Researcher: The target is Bgt-51729, a protein from the powdery mildew fungus Blumeria graminis. Its site combines a helical surface with neighbouring strands, and the binder is a nanobody.

Target sequence: MKFLGAASTGAITSLLLLVPAALGTQVYTCYRSQPLSKALIDDLARYATADQVYENDPGYGDRQVHKTHRFSKNKDATGSVDYLIQIVGPQNTIMVFEYSSHSWLECPLS

Starting nanobody: QVQLQESGGGLVQAGGSLRLSCAASGSTSGITQMGWYRQAPGKQREFVAISLDGDTYYAGSVKGRFTISRDNAKNTVYLQMNSLEPEDTAVYYCNVLRRGVGYWGQGTQVTVSA

Co-folded model of the target and the binder:
Amino acid sequence: MKFLGAASTGAITSLLLLVPAALGTQVYTCYRSQPLSKALIDDLARYATADQVYENDPGYGDRQVHKTHRFSKNKDATGSVDYLIQIVGPQNTIMVFEYSSHSWLECPLS
Amino acid sequence: QVQLQESGGGLVQAGGSLRLSCAASGSTSGITQMGWYRQAPGKQREFVAISLDGDTYYAGSVKGRFTISRDNAKNTVYLQMNSLEPEDTAVYYCNVLRRGVGYWGQGTQVTVSA
Repeated sequence: MKFLGAASTGAITSLLLLVPAALGTQVYTCYRSQPLSKALIDDLARYATADQVYENDPGYGDRQVHKTHRFSKNKDATGSVDYLIQIVGPQNTIMVFEYSSHSWLECPLS
Repeated sequence: QVQLQESGGGLVQAGGSLRLSCAASGSTSGITQMGWYRQAPGKQREFVAISLDGDTYYAGSVKGRFTISRDNAKNTVYLQMNSLEPEDTAVYYCNVLRRGVGYWGQGTQVTVSA
């Protein structure tokens, strides 16, 4: 049985990722800032390193954080926004966090 | 199809400033992202700054000291580097993404002396 609904569902998103004029690009949705594209995060994650894994990072000790990369976005109205990329677990999963209200808040991928 | 020409590197004392430029030529329609990366001797290339869809992003190590800007009419990206430290010494590379394909310049040397 084939699932249809590509125009309004994940099937279209998956198909568009296979087509050069892709639509339905996945994004990391953050608390305060605008969404970050998966393409941007994948590129920046290539620069993650093991020497900047700190005790105050989210999930320290719990999620096998291998590498991190820290970067910021300069915003007109609210000043800069700080971000953390973590490479975690046995599958090297990427997690993204926004620094807000004195803590790292996860930006889920959708 | 895209050619990149960096300029503005050189020798500067700590605390000083430099402005890098990178002009893109050739097939420049469809450039979405322009940015700067750097590589110090014996180290891996690292991200410095990018301009993407009107937004700017910076590595934590340069936040507040470096400013990326872009002149779309000239297809040129700039990096204003202030409060330079010896640890900023590297070859700085311009990078552009055009329709999902990345292009790199040849690099420009920045040397920051104590």

How do they meet?

Modeller: All structures and binding outcomes here are computed, and none has been measured. Numbering is sequential along each chain, without an antibody scheme.

The binder's framework residues Y37 and F47 rest against target Y47, with F47 also meeting target L44 and H69. In CDR2, Y57 lies against target L40, F71 and K73, and D55 forms a salt bridge with that lysine. Binder T56, Y58 and G60 make backbone hydrogen bonds with target N74, S72 and R70, respectively, while binder K63 engages target S72, S80 and D82.

Researcher: The first candidate is L52→M + D55→Q, in CDR2. L52 grazes target L40, and D55 pairs with target K73. Is predicted affinity enhanced over the start?

Modeller: No, diminished, so the start stays. No reliable binding arrangement emerges. Neutral glutamine cannot keep the salt bridge, a plausible cost, though the methionine may contribute.

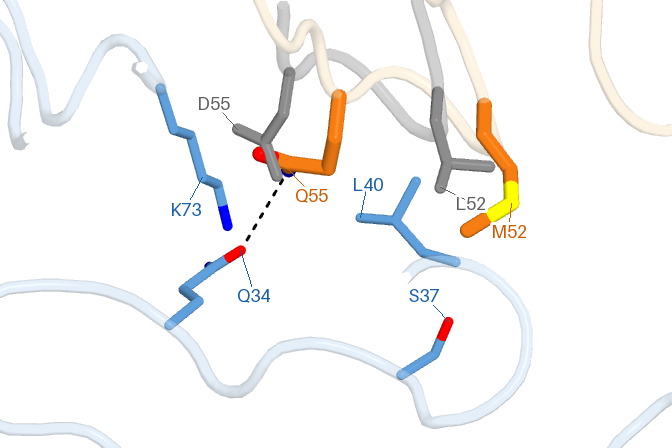
Binder L52→M + D55→Q, with old side chains gray, new ones orange and target residues, including L40 and K73, blue. Only one of the repeated predictions is pictured each time, with dashes for its possible hydrogen bonds; only those that persist from model to model count as bonds in the text.

Researcher: In L52→G + A59→G, the leucine brushes target L40, and the alanine, also in CDR2, brushes target R70 and F71. Does this undermine what the start does well?

Modeller: Yes, it undermines predicted binding and leaves the nanobody's placement uncertain. Glycines remove side chains and add flexibility, which may loosen CDR2.

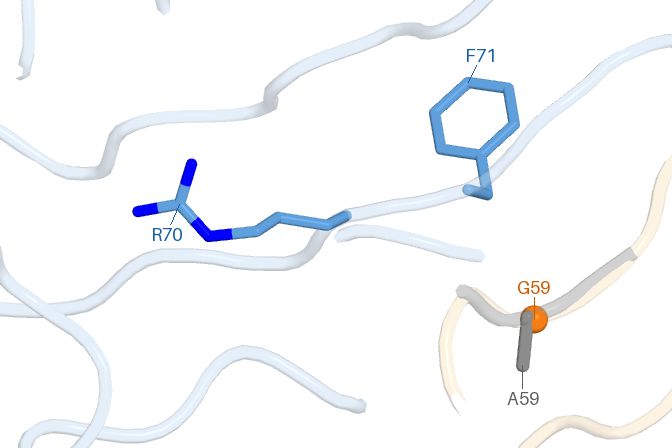
Binder A59→G beside target R70 and F71.

Researcher: Y57 lies against target L40, F71 and K73, while A59 skims target R70 and F71. With Y57→W + A59→V, would the complex be more or less stable?

Modeller: More stable, by prediction, making this the best design so far. W57 keeps the tyrosine's partners and adds target L36 and Y83, and V59 meets target H69, although binder K63 leaves target S72. The larger side chains probably bury more surface, but neither swap can be credited alone.

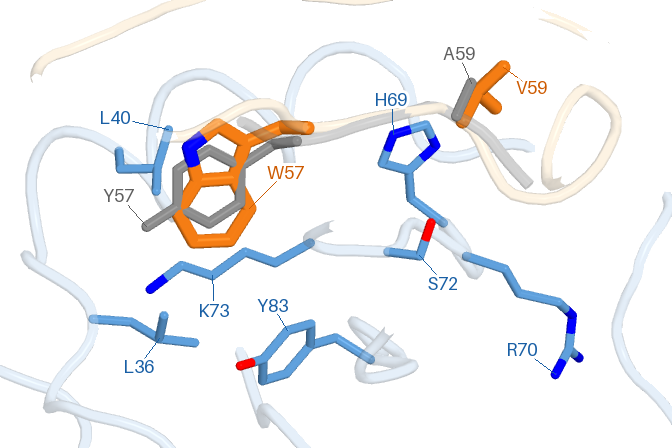
Binder Y57→W + A59→V among target L36, L40, H69, K73 and Y83.

Researcher: With those carried forward, which direction does affinity move with D55→W + W57→S? D55 pairs with target K73, and W57 covers the patch around target L40 and F71.

Modeller: Sharply downward in the prediction, with no dependable placement. Losing a charge pair and a large ring together is the likely cause.

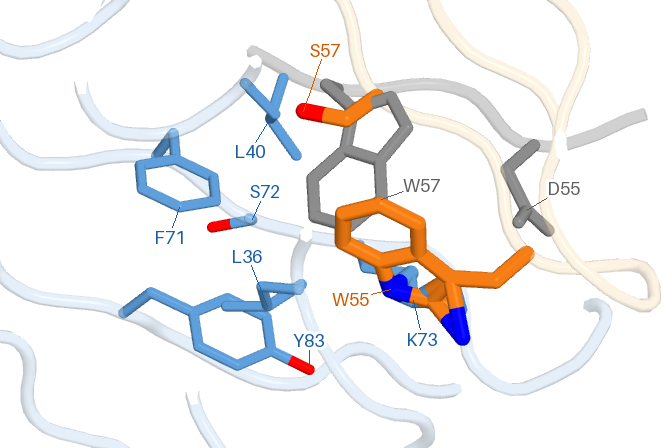
Binder D55→W + W57→S near target L36, L40, F71 and K73.

Researcher: Take T28→I + V59→A. T28, in CDR1, has no consistent target contact, and V59 leans on target H69. Is affinity enhanced over the best design so far?

Modeller: No, predicted affinity is greatly diminished, and the new contacts are unclear. Trimming valine may remove support at target H69, but the starting design has alanine there too, and the CDR1 swap could also matter.

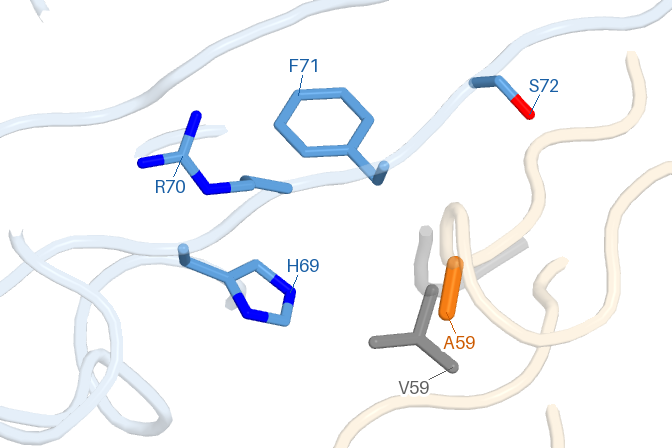
Binder V59→A beside target H69, R70, F71 and S72.

Researcher: W57→N + V59→A replaces the ring against target L40 and F71 and the valine against target H69. Does it undermine the existing fit?

Modeller: Yes, predicted binding suffers badly, and no clear arrangement remains. Small, polar asparagine is probably a poor cover for that hydrophobic patch, though its effect is mixed with alanine's.

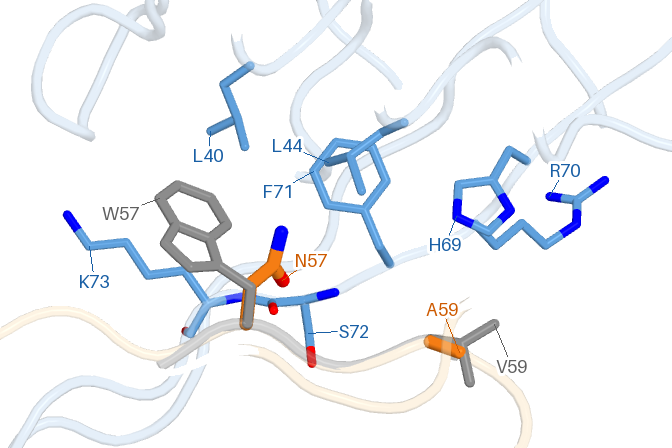
Binder W57→N + V59→A near target L40, H69, F71 and K73.

Researcher: D55 both rests on target K73 and pairs with its charge. If D55→I went in alone, would the complex be more or less stable?

Modeller: Much less stable, as modelled, with no trustworthy geometry. This isolates position 55. Isoleucine offers hydrophobic bulk but no negative charge, suggesting that the salt bridge matters, although its branched shape might also disturb the loop.

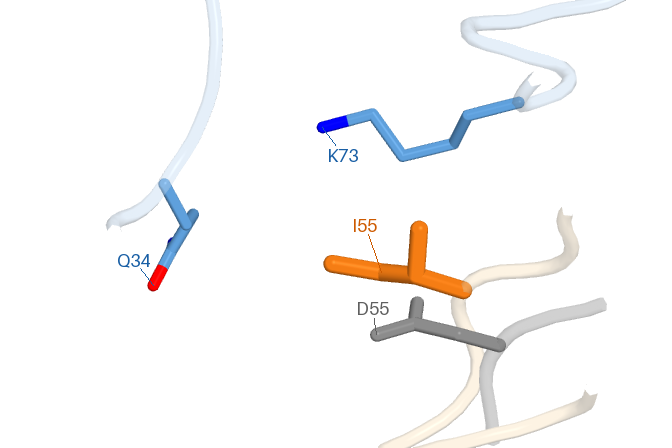
Binder D55→I beside target Q34 and K73.

Researcher: Which way does affinity move with W57→Q + V59→S? The tryptophan reaches target L36, L40, F71, K73 and Y83, and the valine meets target H69.

Modeller: Far downward, by prediction, without a settled binding position. Both swaps put smaller, polar groups in place of hydrophobic ones, which may leave the interface poorly filled.

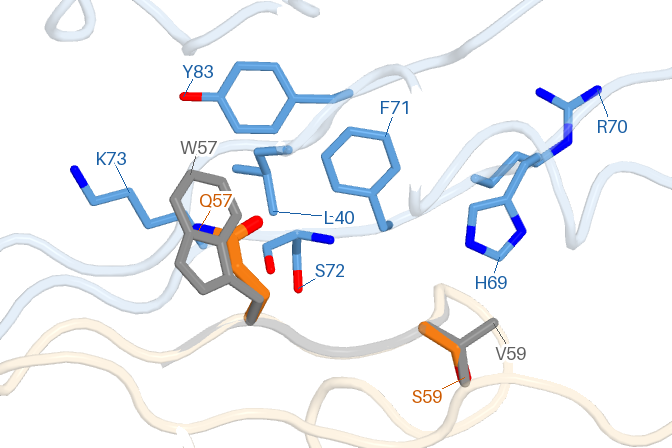
Binder W57→Q + V59→S near target L40, H69, F71 and Y83.

Researcher: And W57→Q alone, replacing the ring on target L40 and F71 but keeping binder V59? Is affinity enhanced?

Modeller: No, computed affinity is greatly diminished, and the placement is again unresolved. This swap is enough to cause a large loss by itself. Flexible glutamine presumably cannot stand in for a broad aromatic face.

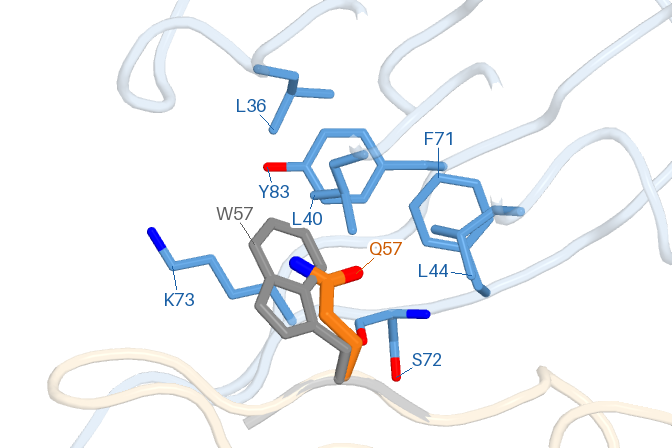
Binder W57→Q among target L36, L40, F71, K73 and Y83.

Researcher: Next is Y58→M, in CDR2. In the best design so far, Y58 bonds backbone to backbone with target S72 and rests against target N74. Does the swap undermine that?

Modeller: No, it builds on it, improving predicted binding, and M58 is carried forward. Methionine keeps the same contacts, so they don't explain the gain. A backbone hydrogen bond can readily survive a change of side chain.

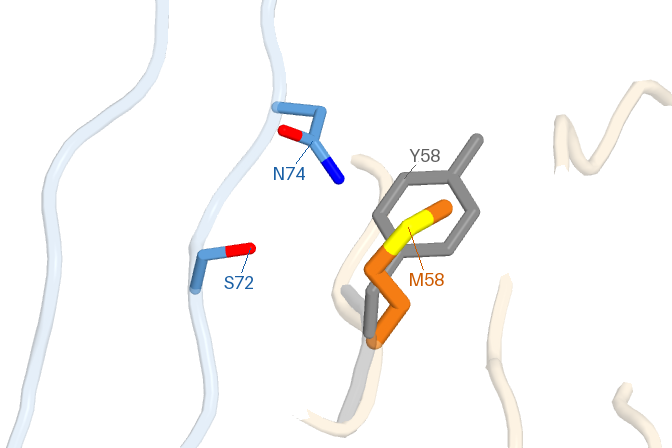
Binder Y58→M beside target S72 and N74.

Researcher: D55 pairs with target K73, and its CDR2 neighbour T56 bonds to the backbone of target N74. Would D55→E + T56→I make the complex more or less stable?

Modeller: Far less stable in the prediction, with no reliable contacts to inspect. Glutamate keeps the charge but is longer, and isoleucine lacks threonine's hydroxyl. Either could upset the local fit, so retaining the charge is no guarantee.

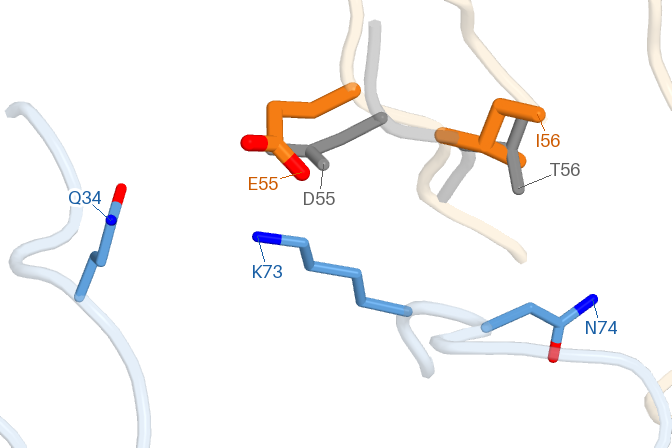
Binder D55→E + T56→I near target Q34, K73 and N74.

Researcher: Where does affinity go with W57→K + V59→A, changing the residues that cover the target's L40 patch and H69?

Modeller: Steeply downward, as computed, and the binding geometry is uncertain. Lysine would bring positive charge to a hydrophobic patch beside target K73, a likely mismatch. The shorter side chain at 59 may add to the loss.

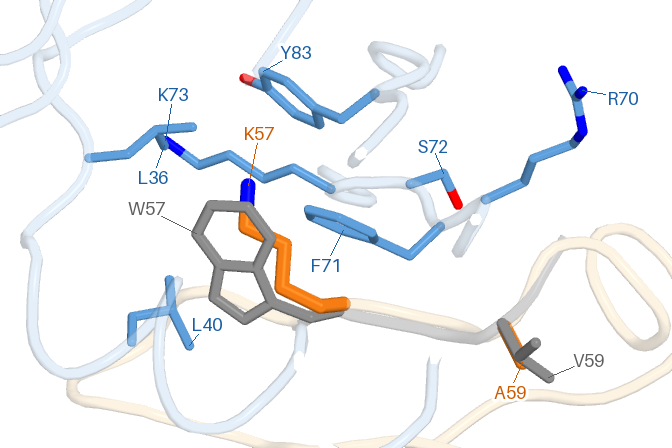
Binder W57→K + V59→A near target L40, R70, F71 and K73.

Researcher: T56 has its backbone bond to target N74, and V59 sits by target H69. Does T56→Y + V59→S show enhanced affinity?

Modeller: No, expected affinity is much diminished, with no convincing placement. A bulky tyrosine might disturb the backbone pairing, or serine might offer target H69 too little. This candidate cannot separate those possibilities.

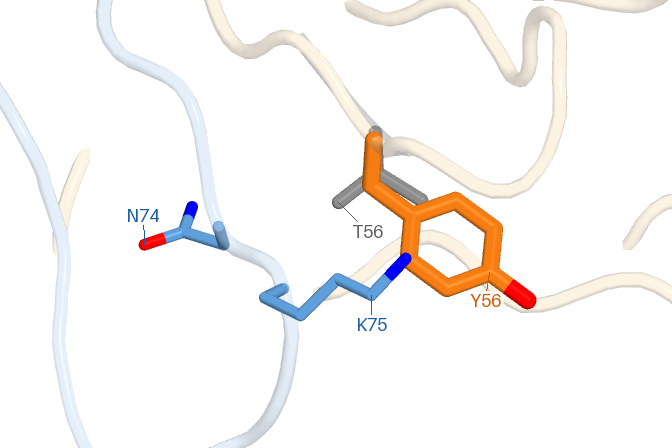
Binder T56→Y beside target N74 and K75.

Researcher: Consider W57→K + M58→Y. W57 covers target L40 and F71, while M58 contacts target S72 and N74. Does this undermine the best design so far?

Modeller: Yes, severely, according to the prediction, and no firm arrangement appears. Tyrosine at 58 supports a defined interface in earlier designs, so suspicion falls mainly on lysine, though undoing the methionine probably costs something too.

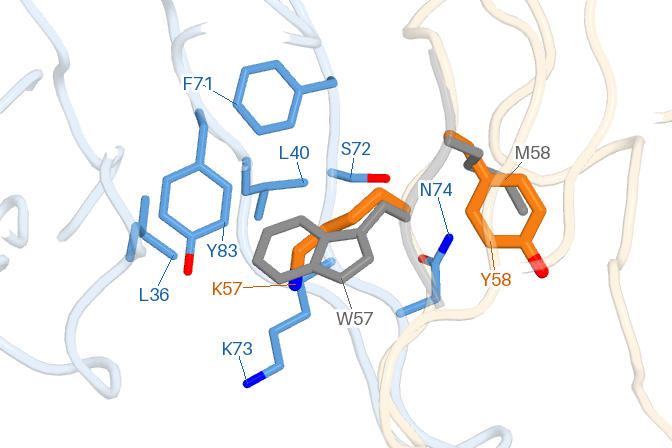
Binder W57→K + M58→Y near target L40, F71, S72, K73 and N74.

Researcher: Q33, in CDR1, only grazes target D43, and W57 spans target L36, L40, F71, K73 and Y83. With Q33→R + W57→Y, would the complex be more or less stable?

Modeller: More stable, as modelled, and both swaps are kept. R33 forms a salt bridge with D43 on the target's helix. Y57 holds target L40, F71 and K73 but gives up L36 and Y83. Binder D55 gains a salt bridge to target K75, while binder M58 stops resting on target N74. The new charge pairing plausibly outweighs any cost of the smaller ring, though neither swap is isolated.

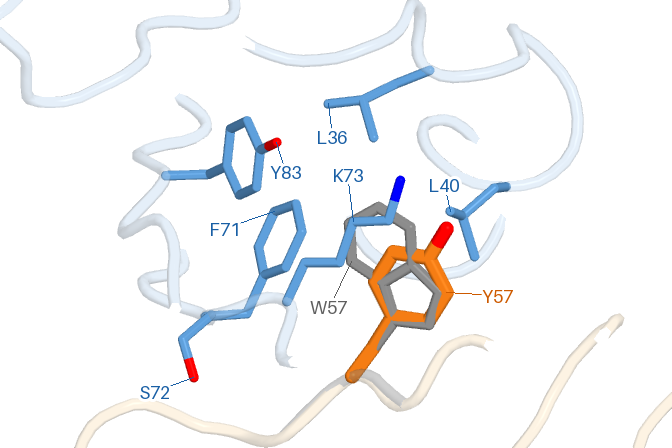
Binder W57→Y among target L36, L40, F71, K73 and Y83.

Researcher: Now R33 pairs with target D43, and D55 with target K73 and K75. Which direction does affinity move with R33→Q + D55→K?

Modeller: Strongly downward, by prediction, leaving the placement in doubt. The swaps remove the charges behind those salt bridges, and the new lysine would probably be repelled by the target's lysines.

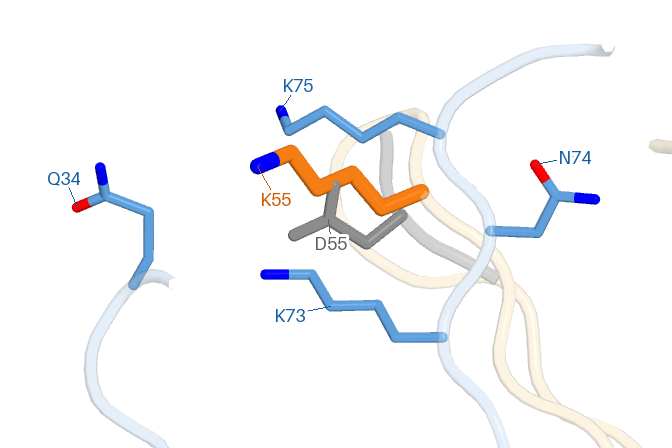
Binder D55→K near target Q34, K73, N74 and K75.

Researcher: In CDR2, I50 lightly touches target L40, and V59 now only skims target H69, R70 and F71. Does I50→M + V59→D show enhanced affinity?

Modeller: Yes, predicted affinity is enhanced, and this becomes the best design so far. M50 settles against target L44, and D59 hydrogen-bonds to target H69. Binder K63 regains target S72, while D55 loses target K75 and T56 loses a hydrogen bond to target N74, though their backbone pairing persists. Flexible methionine may reach the helix better, and aspartate may suit histidine better than a loose hydrophobic contact does. Their separate contributions are unknown.

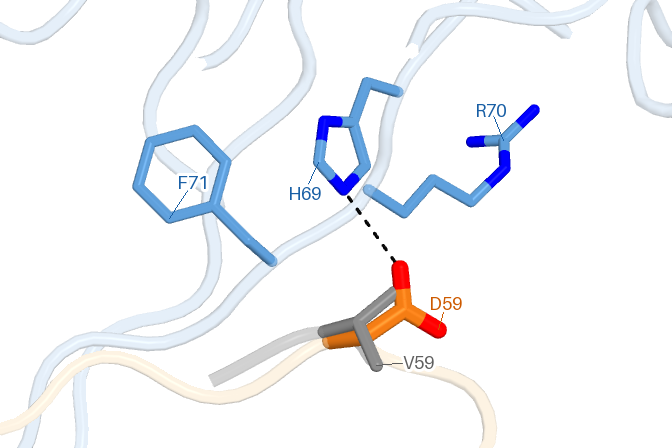
Binder V59→D beside target H69, R70 and F71.

Researcher: R33 bridges to target D43, and Y57 lies against target L40, F71 and K73. Does R33→Q + Y57→N undermine that design?

Modeller: Yes, modelled binding falls a long way, with no well-defined complex, so neither swap is kept. Removing both the charge pair and the aromatic ring is the likely reason.

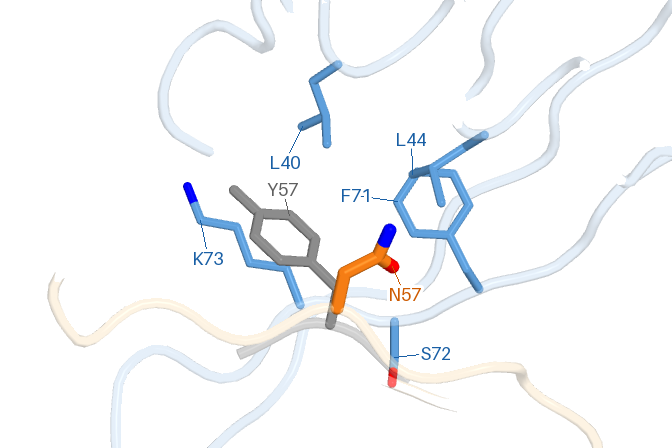
Binder Y57→N among target L40, L44, F71 and K73.

Researcher: Which design comes out best overall?

Modeller: The one carrying Q33→R + I50→M + Y58→M + A59→D relative to the start. It is predicted to bind far better, with a confidently modelled interface.

Final sequence: QVQLQESGGGLVQAGGSLRLSCAASGSTSGITRMGWYRQAPGKQREFVAMSLDGDTYMDGSVKGRFTISRDNAKNTVYLQMNSLEPEDTAVYYCNVLRRGVGYWGQGTQVTVSA

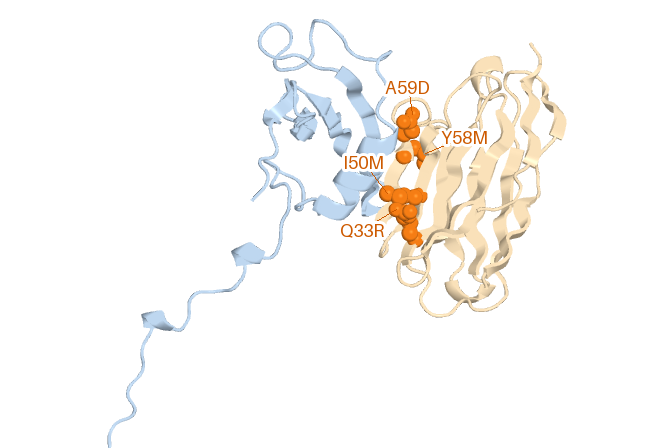
The whole final complex, with the target pale blue, the binder pale orange and side chains that differ from the start as orange spheres.

Researcher: What does this target want from a binder?

Modeller: The predictions favor an aromatic ring, tyrosine or tryptophan, at binder position 57 against target L40, F71 and K73, and aspartate at 55 facing target K73. Single swaps support both, as they do methionine over tyrosine at 58. From paired swaps, the predictions also favor arginine at 33 for target D43, methionine at 50 for target L44 and aspartate at 59 for target H69.

Around these, the modelled interface retains binder Y37 and F47 against the helix, binder K63 paired with target D82, and backbone bonds from binder positions 56, 58 and 60 to the target's strand.

The predictions argue against nonaromatic polar residues at 57 and against removing or reversing the charge at 55. Glycines in CDR2, bulkier residues at 56, and alanine or serine in place of valine at 59 also fare poorly, though each appears only alongside another swap.